# Designing a minibinder against sporulation protein Cse60

Target, sporulation protein Cse60 from Bacillales (possibly a single domain): MHRANKVVIIEGIDADMLEQEVNKYLSKNRNLEVVDIKYVVYDADVSPEFIEDVGKDKEVRYSAMLIIGEEV

Starting design, a 78-residue minibinder: SIRRYEFSRESIRELLENPGDDEVVARILAENAKDPEAAEEAAEAGEELREIMRQESLQMFRANPEVLEEVFQRYFPQ

The binder's first strand pairs with the target strand carrying Val7, Ile9 and Glu11. Its fourth helix runs from target Phe50, past Asp45 and Tyr42, to Met65 and Ile67, and its tail lies beside the target's N-terminus.

All structures here are predicted, and each change in binding reflects a model's assessment of the interface, with nothing measured. Each step makes replacements in the working design, the best binder so far, and is compared with it.

## The fourth helix and the paired strand

Step 1 makes I52M and Q59M. Binder Ile52 rests against target Ser47 and Phe50, while binder Gln59 contacts target Ala44 and Asp45 and hydrogen-bonds to the Asp45 backbone. The modelled interaction gets weaker, and the starting design stays. Met52 retains only target Ser47, and Met59 only target Asp45, without the hydrogen bond. These losses may outweigh a new salt bridge from binder Glu70 to target Lys38.

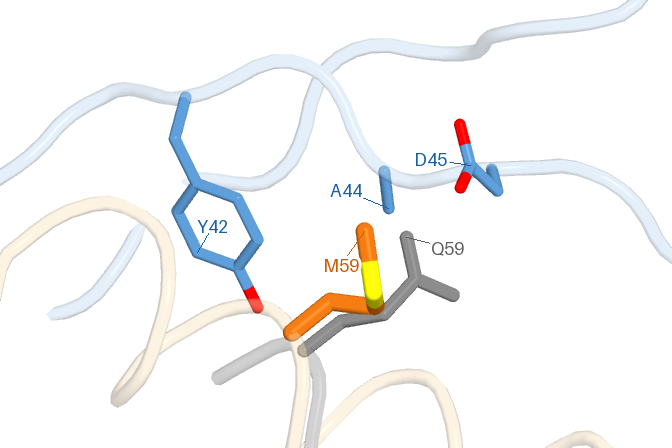
Q59M near target Tyr42, Ala44 and Asp45, with the old side chain gray, the new one orange and target residues blue. Throughout, dashed lines are the polar contacts of just the one model drawn; the discussion ignores those that don't recur across predictions.

Step 2 pairs E6Q with Q59I. Binder Glu6 forms a salt bridge with target Lys6 and lies against target Val8, and Gln59 again holds the target's Asp45 backbone. The variant underperforms badly in silico and is dropped. Gln6 touches the same neighbours but has no charge, and Ile59 reaches target Tyr42 but cannot donate a side-chain hydrogen bond. Either polar loss could be responsible.

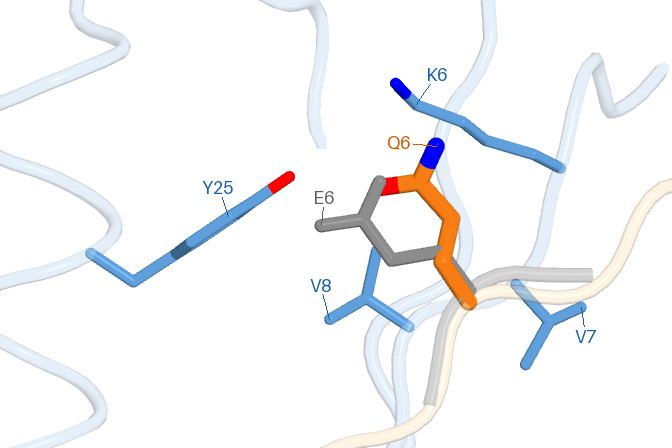
E6Q beside target Lys6, Val7, Val8 and Tyr25.

In step 3, F7Y and Q59Y alter Gln59, by target Asp45, and binder Phe7, which pairs with the backbone of target Val7 and leans on target Ile9. The modelled interaction gets much weaker, so neither is kept. Tyr7 preserves those contacts, and Tyr59 hydrogen-bonds to target Asp45, though no longer to its backbone. Binder Val67 and Leu68 leave target Met65, suggesting that the added bulk shifts the helix.

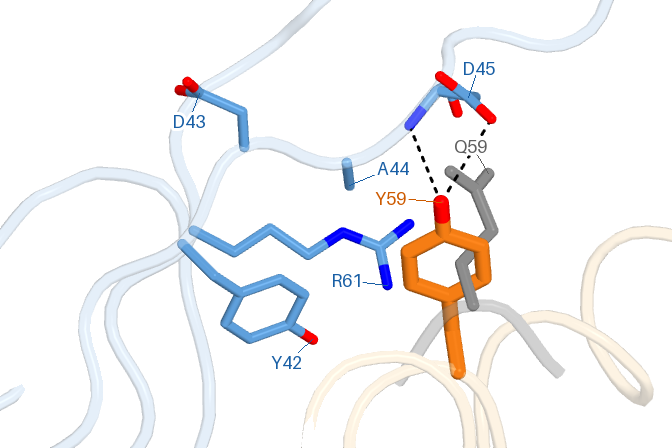
Q59Y among target Tyr42, Asp43, Ala44, Asp45 and Arg61.

Step 4 combines E6F, at the salt bridge to target Lys6, with L68M, where the leucine sits on target Met65. It underperforms the starting design by a wide margin in silico. Phe6 touches target Val8 and Tyr25 but gives up the bridge, and Met68 finds no stable partner. New polar contacts elsewhere apparently fail to compensate.

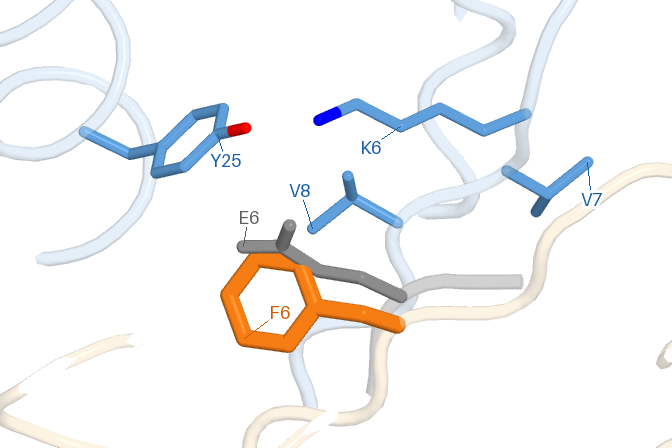
E6F with target Lys6, Val7, Val8 and Tyr25.

## The tail and the charged edges

Step 5 introduces Y5P and Y75L. Binder Tyr5 pairs with the backbone of target Ile9. Binder Tyr75 touches target His2, Val35, Asp36 and Ile67, with hydrogen bonds to Asp36 and the Ala4 backbone. The modelled interaction gets far weaker, and the variant is discarded. The model cannot place this binder reliably. Proline lacks the backbone NH used in strand pairing, making it a plausible cause, though the large ring at position 75 is lost too.

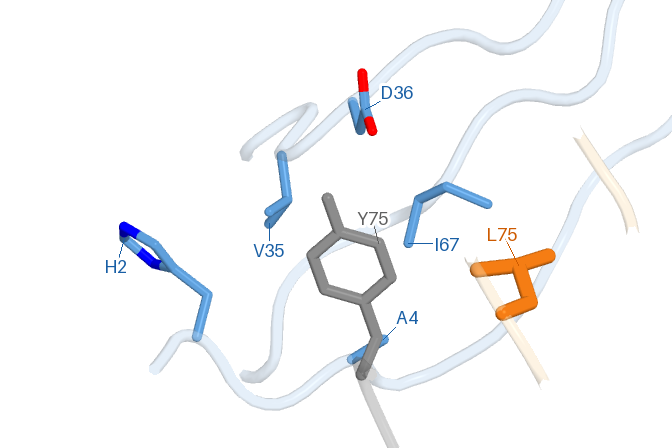
Y75L, overlaid on the working design's pose, near target His2, Ala4, Val35, Asp36 and Ile67.

Step 6 brings A45G, E48R and F76M. Binder Ala45 has no stable target contact, binder Glu48 sits near the like-charged target Glu49, and binder Phe76 covers target Ala4 through Val7. This variant outperforms the start in silico and becomes the working design, with all three replacements. Arg48 forms a salt bridge with target Glu49, Met76 covers the same stretch as before, and Gly45 stays off the target. Turning repulsion into attraction is the likeliest explanation, although no variant isolates it.

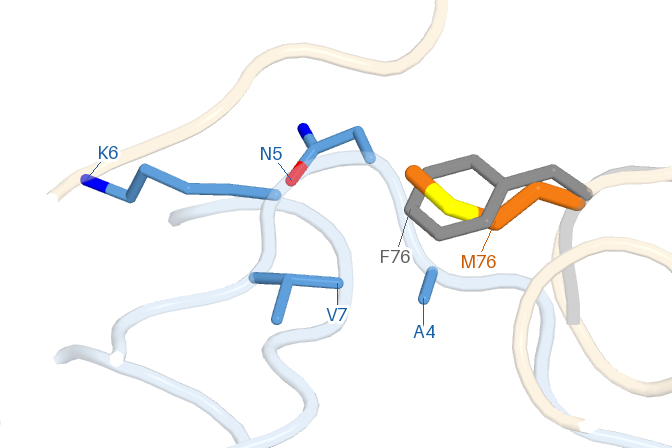
F76M against target Ala4, Asn5, Lys6 and Val7.

Step 7 tries Q73E and R74K. Binder Gln73 has no steady partner, and binder Arg74 lies near the positive target Lys38. The modelled interaction is essentially unchanged, and the working design stands. Neither new residue holds a target contact, so easing this repulsion seems to bring little in this pairing.

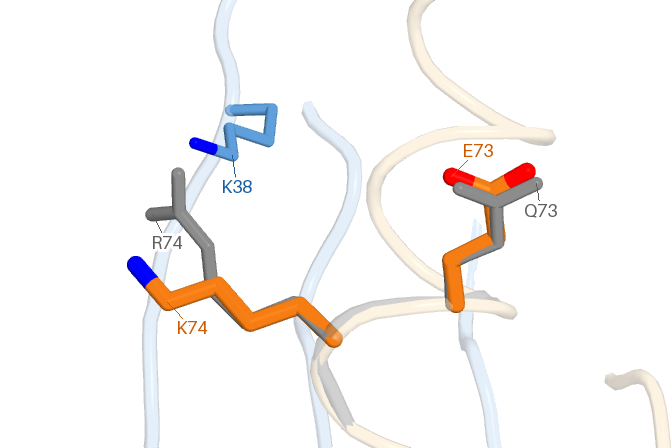
R74K and Q73E, shown with target Lys38.

Step 8 consists of R9K, R48Q and A63E. Binder Arg9 is near the target's Arg3, Arg48 bridges to target Glu49, and binder Ala63 sits against target Tyr42. In silico the variant underperforms heavily and is set aside. Lys9 only grazes target Asn5, Gln48 trades the bridge for a hydrogen bond to target Asp45, and Glu63 leaves Tyr42. Binder Ile52 and Gln59 also lose contacts, so this stretch of helix probably sits less well.

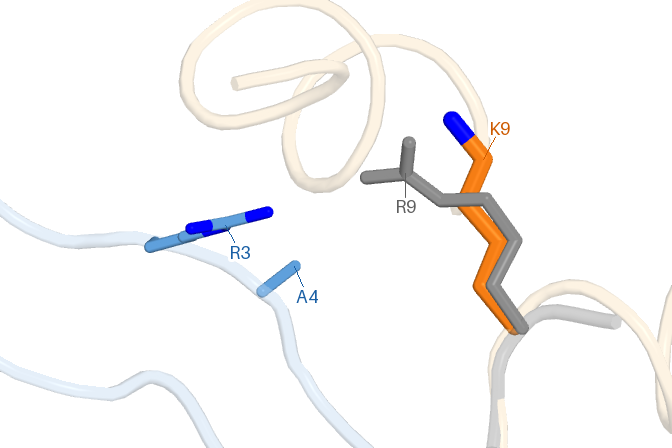
R9K near target Arg3 and Ala4.

## The N-terminal strand

Step 9 makes R3M, E6L and E70L. Binder Arg3 pairs with the backbone of target Glu11, Glu6 bridges to target Lys6, and binder Glu70 just brushes target Lys38. The modelled interaction gets much weaker, and none is retained. No dependable binding pose emerges. Swapping three charged residues for hydrophobic ones may suit these charged surroundings poorly.

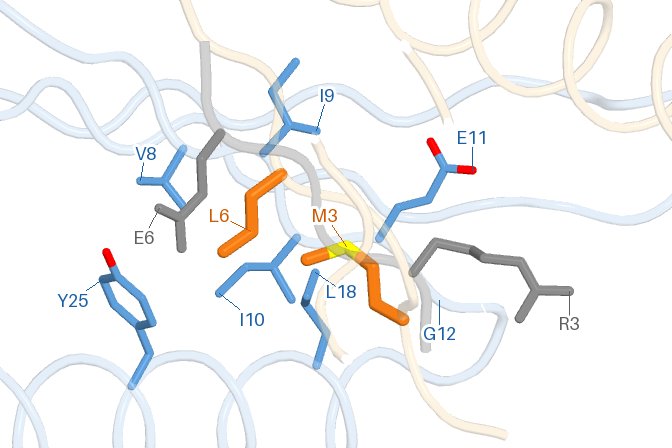
E6L and R3M, overlaid on the working design's pose, with target Val8 through Gly12, Leu18 and Tyr25.

Step 10 applies Y5M, E6M and R9Y, where Tyr5 lies on target Ile9, Glu6 pairs with target Lys6, and Arg9 is near the target's Arg3. This variant underperforms sharply in silico and is also dropped. Its position on the target is uncertain, leaving no contacts to interpret. Losing the ring and the neighbouring charge together might undermine the strand pairing.

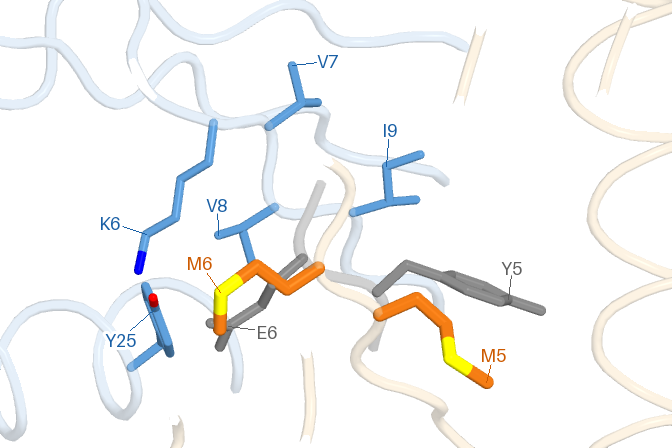
E6M and Y5M beside target Lys6, Val7, Val8, Ile9 and Tyr25.

## The helix over the target's sheet

Step 11 joins P65E to R74K. Binder Pro65 has no stable contact, and Arg74 is still near target Lys38. The modelled interaction gets much stronger, and both replacements enter the working design. Glu65 stays off the target, and Lys74 only skims target Asp36. Binder Asn64 gains a hydrogen bond to target Ser63, while Met76 releases target Val7.

Since R74K with Q73E changes little in step 7, P65E is the likelier contributor, though it is never tested alone. Removing a helix proline restores a backbone NH and may help the neighbouring Asn64 settle against the target.

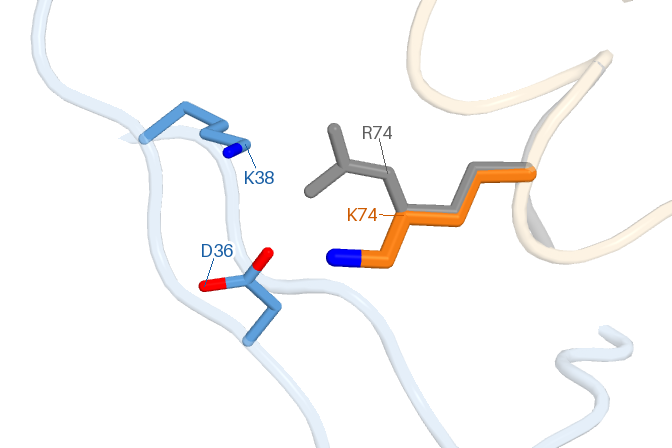
R74K near target Asp36 and Lys38.

Step 12 makes R4K, Q59E and L68N. Binder Arg4 lies across target Val8, Ile10 and Tyr25, Gln59 bonds to the target's Asp45 backbone, and Leu68 rests on target Met65. The variant underperforms markedly in silico and is not adopted. Lys4 gains a salt bridge to target Glu21 but leaves Val8 and Tyr25. Glu59 keeps the hydrogen bond while setting a negative charge beside target Asp45, and Asn68 scarcely reaches Met65. Repulsion, poorer packing and the loss of Asn64's hydrogen bond could all contribute.

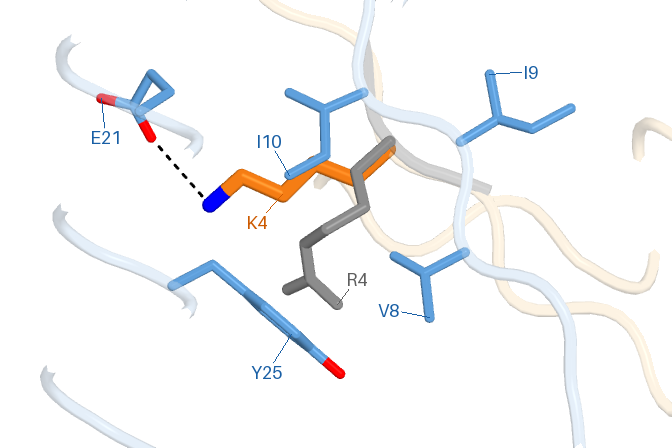
R4K with target Val8, Ile9, Ile10, Glu21 and Tyr25.

Step 13 tests E56Q and Y75L. Binder Glu56 forms a salt bridge with target Arg61, and Tyr75 spans target His2, Ala4, Val35, Asp36 and Ile67. The modelled interaction holds about level, so the working design remains. Gln56 makes only glancing contacts, and Leu75 keeps just the backbone bond to target Ala4. Both original side chains appear dispensable here, although a new hydrogen bond from binder Pro77 to the target's Arg3 may compensate. This points toward Y5P as the main problem in step 5.

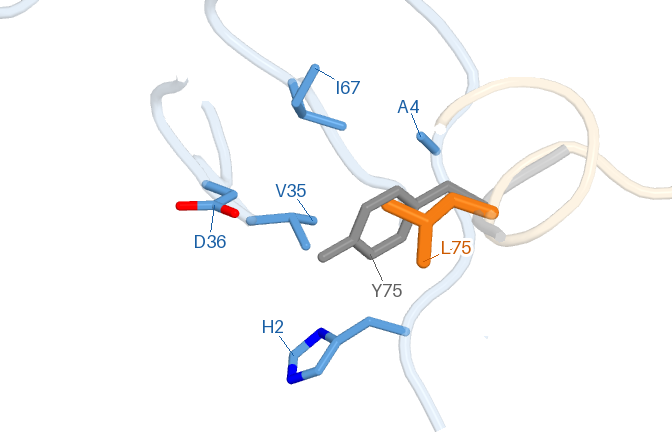
Y75L among target His2, Ala4, Val35, Asp36 and Ile67.

## Across the strand, helix and tail

Step 14 combines E6F, I52T and Q59F, at the contacts with target Lys6, Phe50 and Asp45 respectively. The modelled interaction gets weaker, and the variant is left behind. Phe6 reaches target Tyr25 and Phe59 reaches target Tyr42, but the salt bridge and hydrogen bond at those positions disappear. The smaller Thr52 loses target Phe50. Extra aromatic packing seems a poor exchange for the original contacts.

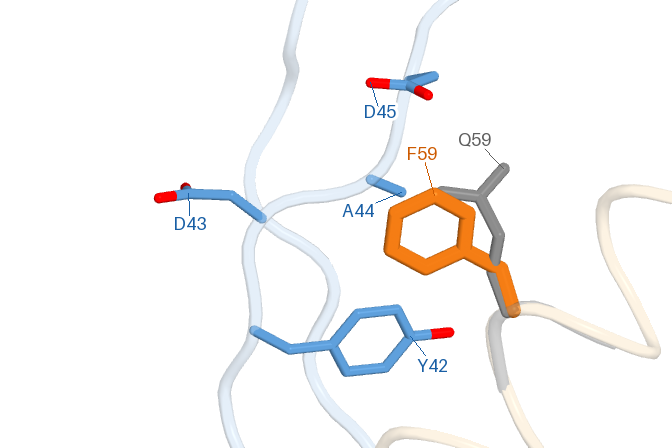
Q59F beside target Tyr42, Asp43, Ala44 and Asp45.

Step 15 brings E6D, E56Y and N64S. Glu6 and Glu56 bridge to target Lys6 and Arg61, and Asn64 touches target Val40 and Met65 while bonding to Ser63. The variant underperforms severely in silico and is not kept. No trustworthy pose is predicted. Aspartate and serine may be too short to reach the old partners, or tyrosine may crowd a position that tolerates glutamine.

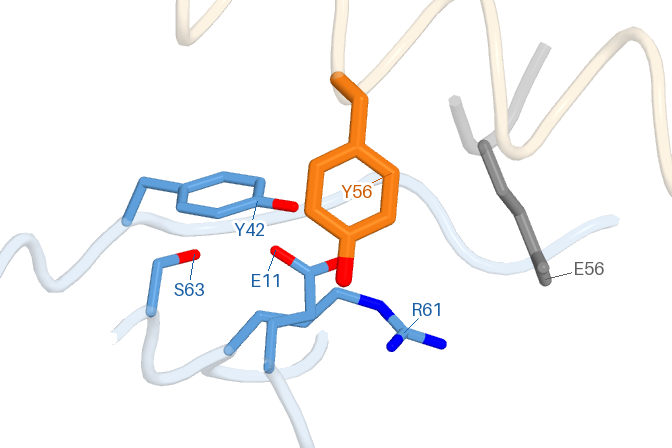
E56Y, overlaid on the working design's pose, near target Glu11, Tyr42, Arg61 and Ser63.

Step 16 makes R3H, A63F and L68Y, where the old binder residues meet target Glu11, Tyr42 and Met65 respectively. The modelled interaction gets far weaker, leaving the working design in place. All three contacts persist, and Tyr68 adds target Ile9, yet binder Asn64 loses target Ser63 and Met65. The bulky rings may lift that part of the helix away.

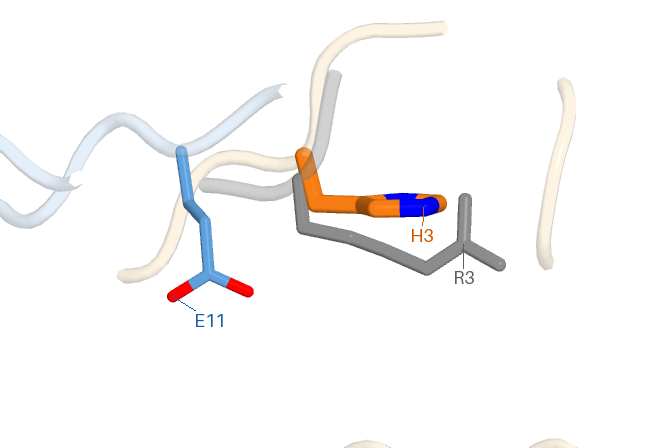
R3H next to target Glu11.

Step 17 pairs F7Q with M76L. Phe7 pairs with target Val7 and lies on target Ile9, while Met76 covers target Ala4, Asn5 and Lys6. In silico the variant underperforms by a large margin and is dropped. The model finds no reliable placement. A polar glutamine plausibly suits the hydrophobic Ile9 poorly, but the leucine cannot be ruled out.

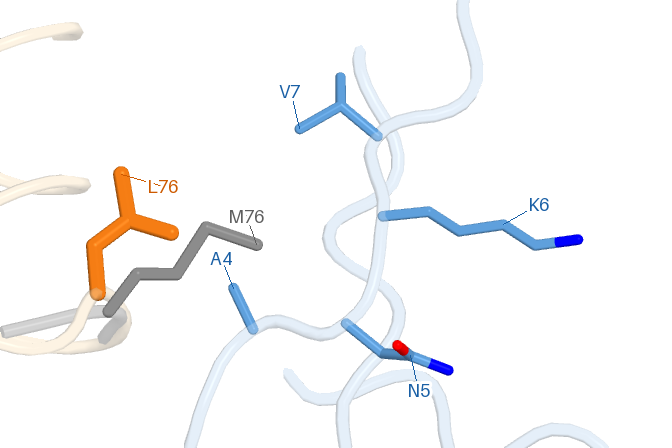
M76L with target Ala4, Asn5, Lys6 and Val7.

## What the predictions favor

The best design comes from step 11 and carries A45G, E48R, P65E, R74K and F76M. It far outperforms the start in silico, with a confidently predicted interface.

Final design: SIRRYEFSRESIRELLENPGDDEVVARILAENAKDPEAAEEAAEGGERLREIMRQESLQMFRANEEVLEEVFQKYMPQ

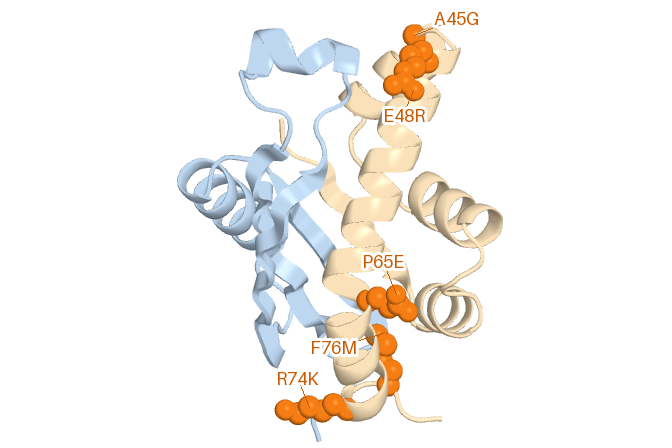
The final complex, with the target pale blue, the binder pale orange and side chains that differ from the start as orange spheres.

Because replacements always come in groups, preferences at single positions are inferences. The predictions favor a binder strand whose positions 3, 5 and 7 pair with the target's backbone, with Tyr5 and Phe7 over target Ile9 and Arg4 across target Val8, Ile10 and Tyr25. Position 6 appears to need glutamate's charge and reach toward target Lys6.

Along the helix, they favor a positive residue at 48 facing target Glu49, isoleucine at 52 against target Phe50, and a neutral hydrogen-bond donor, glutamine, at 59 for the target's Asp45 backbone. A small Ala63 suits target Tyr42, Asn64 bonds to target Ser63, and Leu68 covers target Met65. Glutamate appears preferable to proline at 65, while positions 56, 73 and 75 tolerate some change and methionine serves at 76.

The predictions argue against proline in the paired strand, negative charges facing target Asp45 or Glu49, bulky rings at 59, 63 or 68, and trading the polar contacts at 6 and 59 for hydrophobic ones.